Biochemist: A tyrosine on a loop of our target, a Streptomyces phospholipase, lies against both helices of a 77-residue minibinder.

The target sequence is: MRLPERPGPRPATSATVPHQQLTHNSAYHVQRRLLHRCEELAGVEVSATRVSVPGAVGLHLTQAGEHGRPLEFAHAHPSYDGSWHVSLPAAEAASVVEAGWGEYHPLAGDRLPRGTVLLFAPRDAEESDVCFDVLKSAHAFASRTMRGSRD

The starting binder is: LDGFSVDELEMIVNLLQAEIQRLVLLIKKAEKTDKELAKKLTAEKDAIQKIKYKIIFAYQKKYGEQLRRNGDNRIPI

A model of the two together, with the target as the first chain:
Amino acid sequence: MRLPERPGPRPATSATVPHQQLTHNSAYHVQRRLLHRCEELAGVEVSATRVSVPGAVGLHLTQAGEHGRPLEFAHAHPSYDGSWHVSLPAAEAASVVEAGWGEYHPLAGDRLPRGTVLLFAPRDAEESDVCFDVLKSAHAFASRTMRGSRD
Amino acid sequence: LDGFSVDELEMIVNLLQAEIQRLVLLIKKAEKTDKELAKKLTAEKDAIQKIKYKIIFAYQKKYGEQLRRNGDNRIPI
């Protein structure tokens, strides 16, 4: 995955748990549009998060058939924030961080998978397209992981 | 802030975020033509940002209490 460099100053974050973006947050209409695009990805259901702060929503991927349990592979932080946590392959997580589009979760590689990244909130439609490319990569990774679990 | 409901706190935080976004756009415009105005608007934005953090804390606390009453004791990541 190749990403353009994120323009402008790096957002401040809590840098602790709960891990949230504090500055340079997105406008509500940018957030809603990005979330709607994610809802159209194969097998994705948007519903209550079980792992994030109050007001966040989760992207859940379902297995084929009735026997699978949903996998929450990403979540959108509340409307006052607009950042995301996503699970990516390690190399792709590094690309996101190196291009300035995110930072590792404080617990990545400890309690959480190594590729757990805070994806910085998009501020306009162009940045939303970049964030959507990252979210598509997280979706593909989750899809491969679920297929592997069935095997 | 105990006198506000969860819904009221959410409304307040969303209003504060909307004003912050308005000021961000005005600051960008002013930086090109009037640096003193940009500095003044930045100070106003930062003050509102601090208020937003206080409301977020109250909102999360009250919403978390509501979740706990319903048996949800998870620690957010």

What is the evidence for each candidate?

Structural biologist: Structures and outcomes alike come from computed models of the complex, not from measurements. Each candidate is compared with the parent sequence, the best design so far.

Biochemist: What does p.Asn14Thr do in helix 1?

Structural biologist: It is expected to hurt. Asn14 hydrogen-bonds to target Ser79, and with threonine the binder cannot be placed reliably. Threonine's shorter polar reach may be responsible.

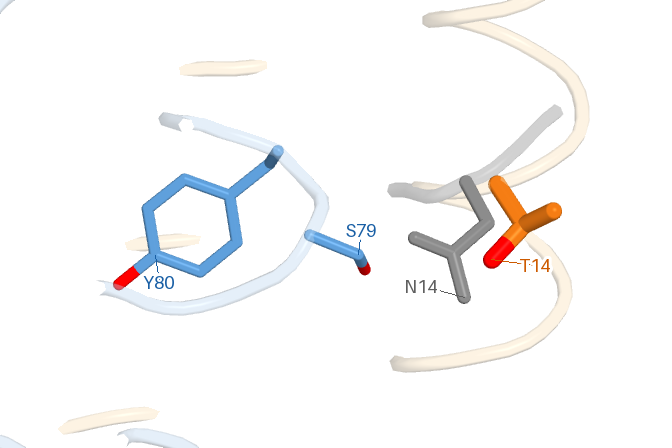
Replacement p.Asn14Thr is overlaid on the parent pose, with the old side chain gray, the new one orange, and target Ser79 and Tyr80 blue. Here and below, any dashes link polar atoms that lie close in one sampled model; the text counts only contacts that most of the models share.

Biochemist: And p.Gln17Phe + p.Gln21His + p.Tyr63His?

Structural biologist: Predicted affinity is lower. In the parent sequence, Gln17 touches target Asn25 and Tyr80, Gln21 bonds to the target's Asn25 backbone, and Tyr63 meets target Pro54. The candidate's pose is uncertain, and no single replacement can be blamed.

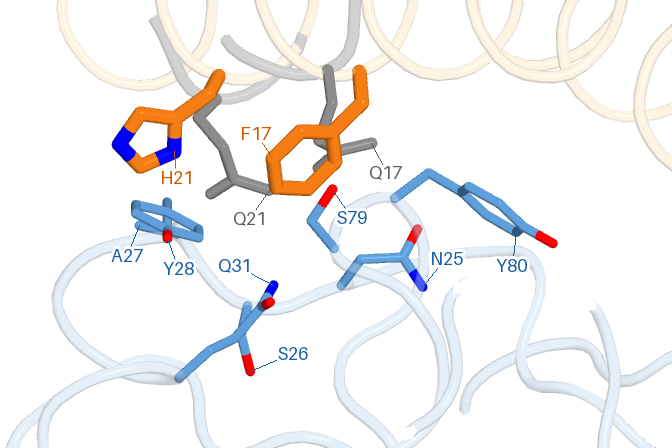
Replacements p.Gln17Phe + p.Gln21His appear with target residues including Asn25, Ala27 and Tyr80.

Biochemist: What about p.Ile56Ala in helix 2?

Structural biologist: It is predicted to destabilize the complex. Ile56 rests against target Tyr80, and alanine probably covers too little of that ring. No dependable pose emerges.

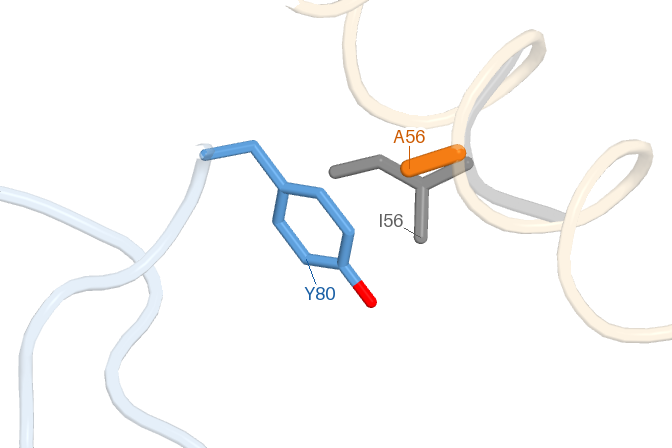
Replacement p.Ile56Ala is overlaid on the parent pose beside target Tyr80.

Biochemist: How does p.Val24Lys fare in helix 1?

Structural biologist: It is less likely to bind, by the model. Val24 has no steady target partner and the candidate's placement is unclear, so contacts don't explain this.

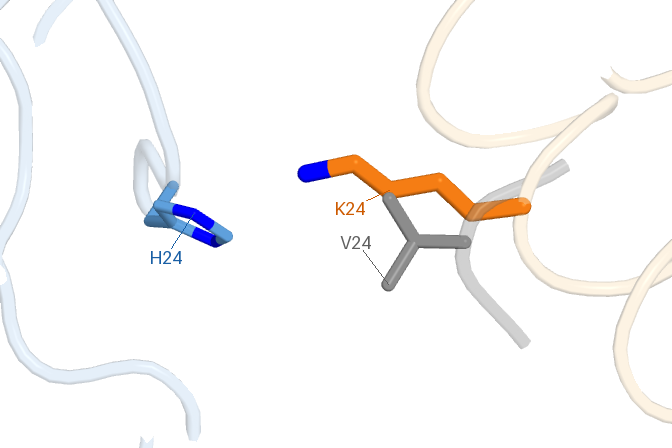
Replacement p.Val24Lys is shown with target His24.

Biochemist: And p.Lys52His in helix 2?

Structural biologist: This is expected to be a weaker binder. Lys52 hydrogen-bonds to the target's Asn25 and Tyr80 backbone. Histidine may be too short to bridge them, though its position is unresolved.

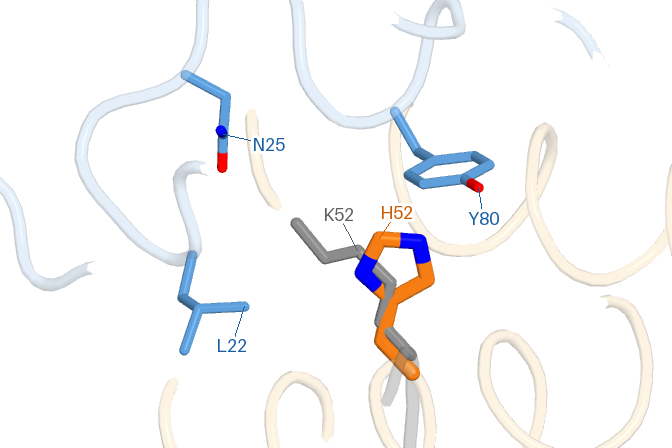
Replacement p.Lys52His appears with target Leu22, Asn25 and Tyr80.

Biochemist: What about p.Lys52Leu?

Structural biologist: Predicted affinity is lower. Leucine's side chain cannot form lysine's hydrogen bonds, and no convincing arrangement is found.

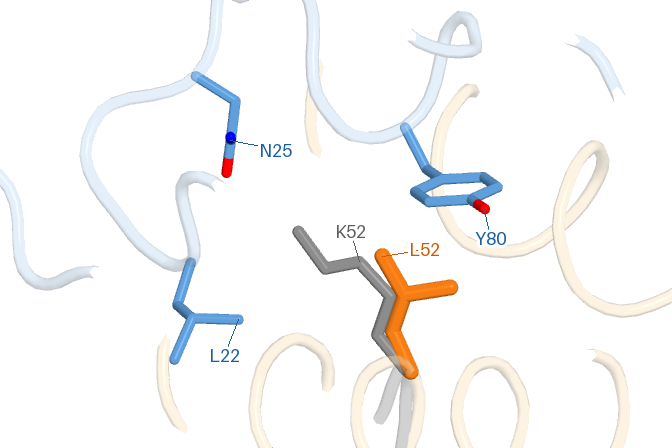
Replacement p.Lys52Leu is drawn with target Leu22, Asn25 and Tyr80.

Biochemist: And p.Val13Ile + p.Gln49Arg + p.Gly64Glu?

Structural biologist: Together they are expected to hurt. Val13 touches target Tyr80, Gln49 bonds to the target's Leu22 backbone, and Gly64 has no lasting contact. Arginine might disrupt that bond, but the pose is doubtful and the effects are mixed together.

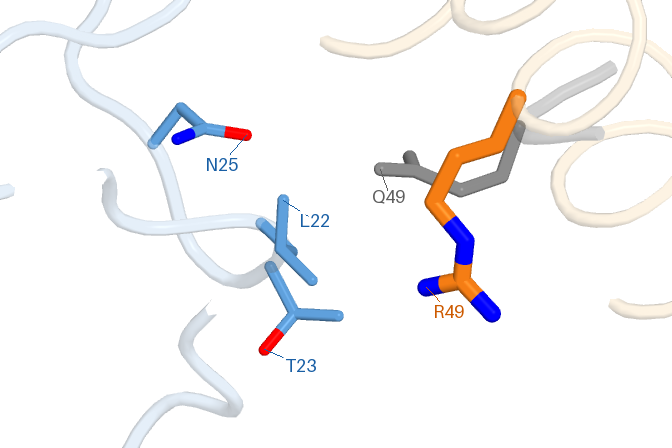
Replacement p.Gln49Arg appears with target Leu22, Thr23 and Asn25.

Biochemist: What does p.Lys52Val do?

Structural biologist: It is predicted to destabilize the complex, leaving no trustworthy pose. Valine lacks both lysine's reach and its amino group, probably offering little in exchange. The starting binder remains the parent sequence.

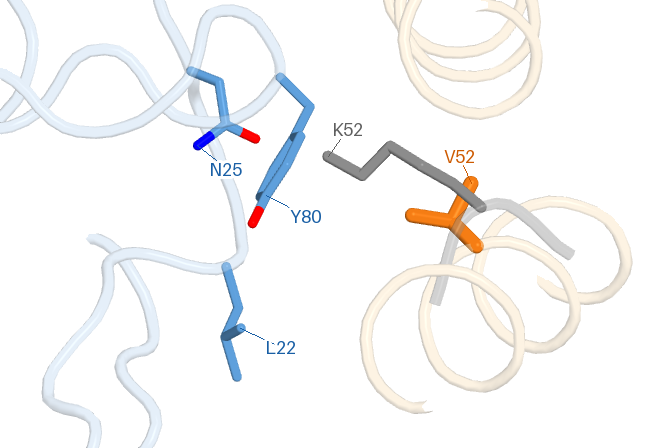
Replacement p.Lys52Val is shown with target Leu22, Asn25 and Tyr80.

Biochemist: And its neighbour, p.Tyr53Ile?

Structural biologist: Predicted affinity is far higher, and this becomes the parent sequence. Both side chains touch target Leu22, but a compact aliphatic group may fit it better than a bulky phenol. Elsewhere, binder Gln17 gains a bond to the target's Ser26 backbone and binder Gln60 meets target Pro18, while binder Arg74 loses its packing against target Arg50.

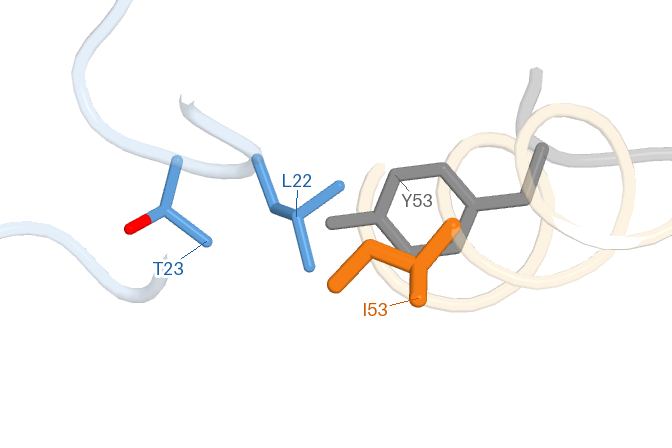
Replacement p.Tyr53Ile appears with target Leu22 and Thr23.

Biochemist: How about p.Tyr59Arg, further along helix 2?

Structural biologist: It is expected to help, and is carried forward. Tyrosine lies against target Pro54 and Tyr80. Arginine still touches that proline and hydrogen-bonds to its backbone and to Tyr80, suggesting that a long donor suits this spot. Binder Val6 and Glu10 gain contacts with target Pro54 and Tyr80 respectively, and binder Asn14 switches its bond from target Ser79 to the Tyr80 backbone.

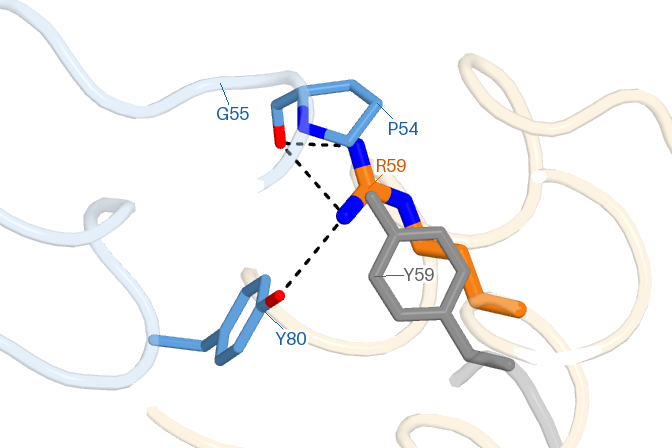
Replacement p.Tyr59Arg is drawn with target Pro54, Gly55 and Tyr80.

Biochemist: And p.Val13Ile alone?

Structural biologist: Predicted affinity is about the same, so valine stays. Either side chain leans on target Tyr80, and the extra carbon apparently adds little, although binder Asn14 regains its bond to target Ser79.

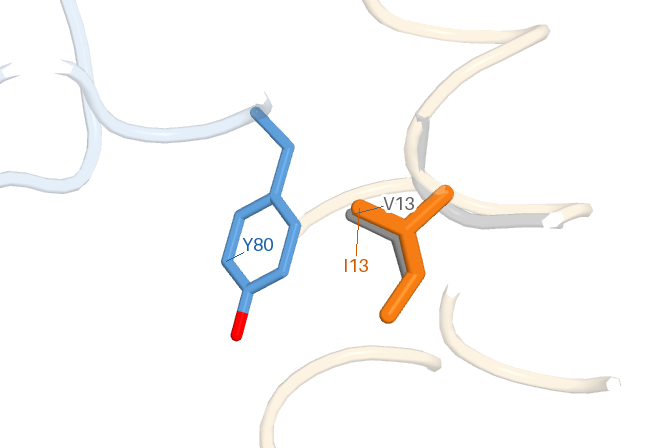
Replacement p.Val13Ile appears beside target Tyr80.

Biochemist: What about p.Ile53Leu?

Structural biologist: It is about as likely to bind, by the model, and isoleucine stays. Leucine preserves the contact with target Leu22, so aliphatic character seems to matter more than branching.

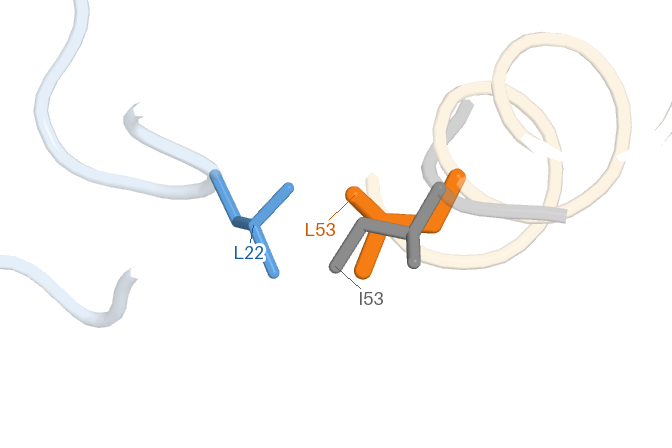
Replacement p.Ile53Leu is shown beside target Leu22.

Biochemist: How does p.Glu10Arg + p.Gln17Asn + p.Gln60Asn fare?

Structural biologist: It is expected to be a stronger binder, and becomes the parent sequence. Arg10 keeps the contact with target Tyr80, while Asn60 still touches target Pro18 and bonds to target Gln20. Asn17 retains glutamine's contacts and adds a bond to the target's Ser79 backbone. Binder Ile56 and Ile77 gain packing against target Leu22 and His105 respectively. Shorter amides may seat the helices more snugly, but no replacement is isolated.

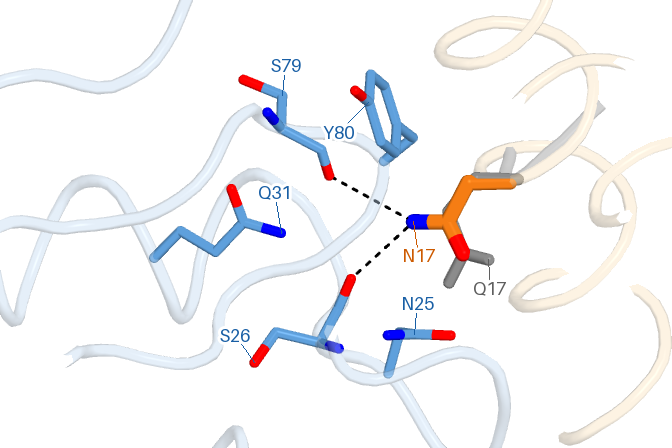
Replacement p.Gln17Asn appears with target residues including Ser26, Ser79 and Tyr80.

Biochemist: And p.Asn60Val?

Structural biologist: That is expected to hurt. Valine still touches target Pro18 but cannot bond to target Gln20, as both amides do. Binder Asn17 also loses its bond to target Ser26, and new bonds elsewhere apparently don't compensate.

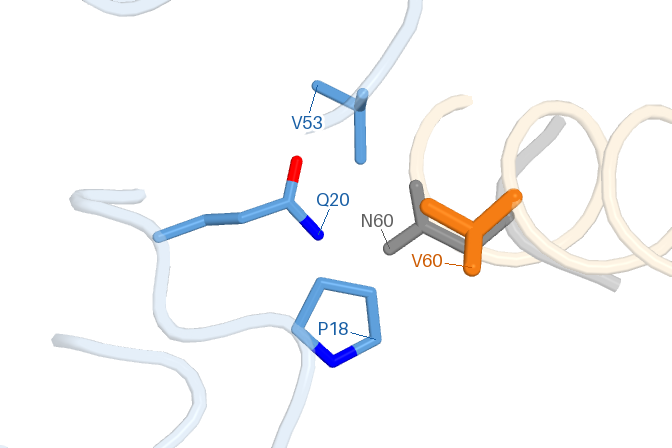
Replacement p.Asn60Val is drawn with target Pro18, Gln20 and Val53.

Biochemist: What about p.Pro76Ile in the binder's tail?

Structural biologist: Predicted affinity is essentially unchanged, so proline stays. Isoleucine keeps target Pro18 and Ser52 and adds Val51. Possibly offsetting that, binder Ile75 leaves target Val17, and binder Arg74 approaches the like-charged target Arg50.

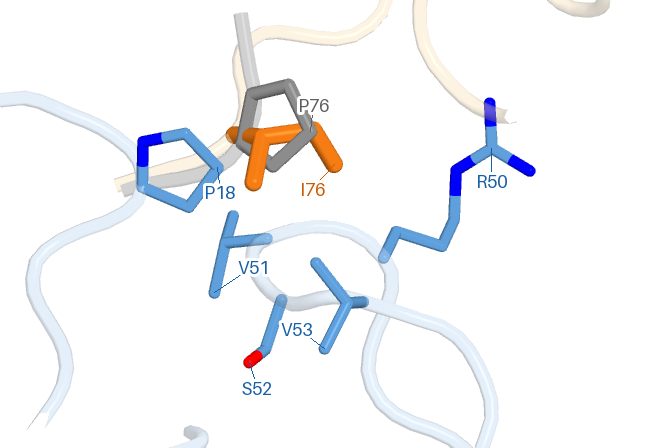
Replacement p.Pro76Ile appears with target residues including Pro18, Val51 and Ser52.

Biochemist: And p.Asn14His?

Structural biologist: The model makes it less likely to bind. Histidine touches target Ser79 and Tyr80 and bonds to the serine, but gives up asparagine's bond to the Tyr80 backbone. Its ring may displace helix 1, since binder Val6, Arg10 and Asn17 all lose contacts.

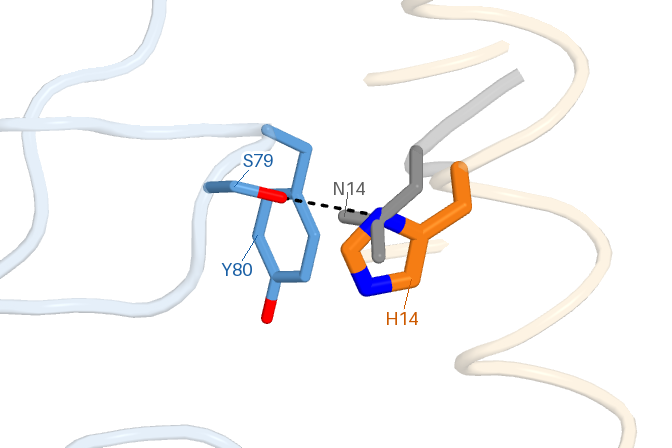
Replacement p.Asn14His is shown with target Ser79 and Tyr80.

Biochemist: What does p.Lys52Phe do?

Structural biologist: It is expected neither to help nor to hurt, so lysine stays. The hydrogen bonds go, but the ring lies against target Leu22, Asn25 and Tyr80, which may repay the loss. Histidine, leucine and valine belong to an earlier parent sequence, so they aren't directly comparable.

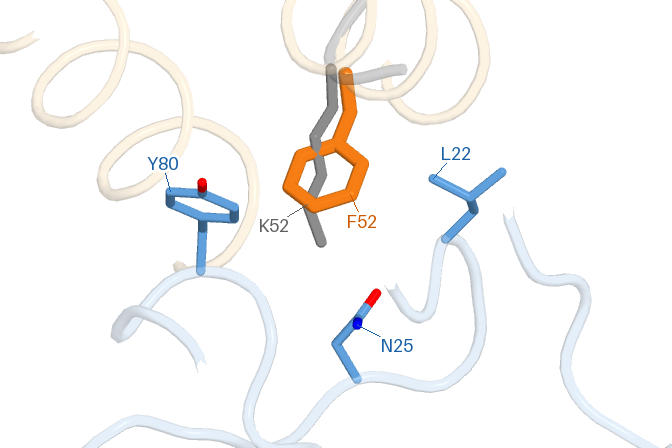
Replacement p.Lys52Phe appears with target Leu22, Asn25 and Tyr80.

Biochemist: How about p.Asn14His + p.Asn60Asp + p.Arg74His?

Structural biologist: Predicted affinity is far lower, and the binder shifts. His14 moves to target Pro54, Asp60 leaves target Pro18 and Gln20 for Ala15 and Thr16, and His74 loses arginine's glancing contacts. Binder Arg10 and Val13 come off target Tyr80. His14 is unfavorable alone, but the other replacements' shares are unknown.

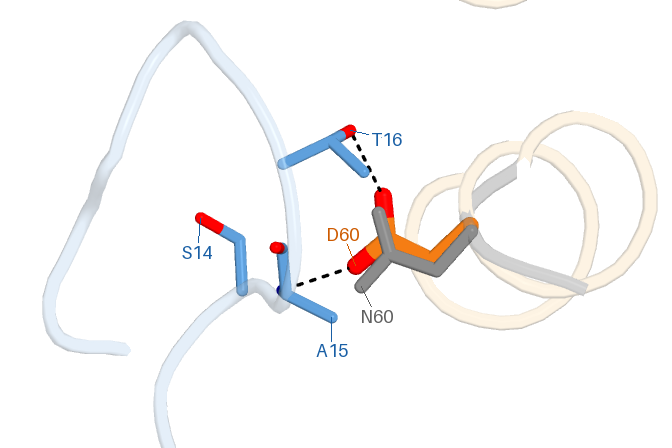
Replacement p.Asn60Asp appears with target Ser14, Ala15 and Thr16, with the parent binder overlaid on the new pose.

Biochemist: And p.Asn14Thr + p.Asn60His + p.Ile77Ser?

Structural biologist: This is predicted to destabilize the complex greatly, with no credible placement. Binder Ile77 nestles among target Val51, His75, His105 and Leu112, its backbone bonding to target His19, Val51 and His105. Small, polar serine probably cannot fill that pocket, though losing the binder's amides at 14 and 60 may contribute too.

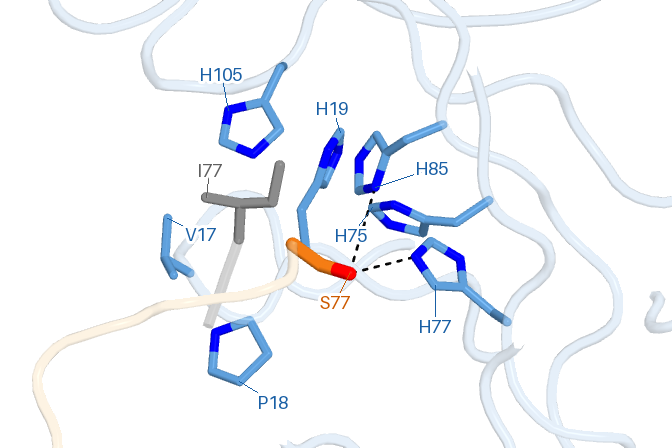
Replacement p.Ile77Ser is drawn with target residues including His19, His75 and His105.

Biochemist: Which candidate ranks best overall?

Structural biologist: The one carrying p.Glu10Arg + p.Gln17Asn + p.Tyr53Ile + p.Tyr59Arg + p.Gln60Asn, whose predicted affinity is far higher than the starting binder's.

Its sequence is: LDGFSVDELRMIVNLLNAEIQRLVLLIKKAEKTDKELAKKLTAEKDAIQKIKIKIIFARNKKYGEQLRRNGDNRIPI

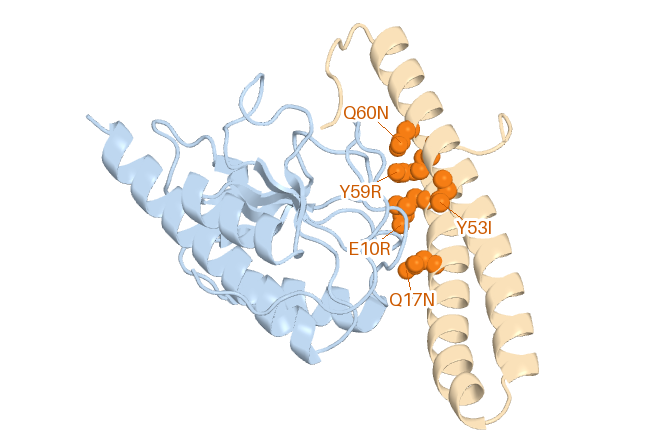
The whole final complex shows the target pale blue, the binder pale orange, and side chains differing from the start as orange spheres.

Biochemist: So what does this target want from a binder?

Structural biologist: The predictions favor surrounding target Tyr80 with aliphatic side chains at binder positions 13 and 56, plus hydrogen bonds to its loop from Asn14, Asn17, Lys52 and Arg59. Phenylalanine is tolerated at 52 in the best design. They also favor isoleucine or leucine at 53 against target Leu22, an amide at 60 for target Gln20, and probably Ile77 in its histidine-lined pocket.

They argue against tyrosine at binder positions 53 and 59, threonine or histidine at 14, lysine at 24, alanine at 56, valine at 60 and, at least in the starting binder, histidine, leucine or valine at 52.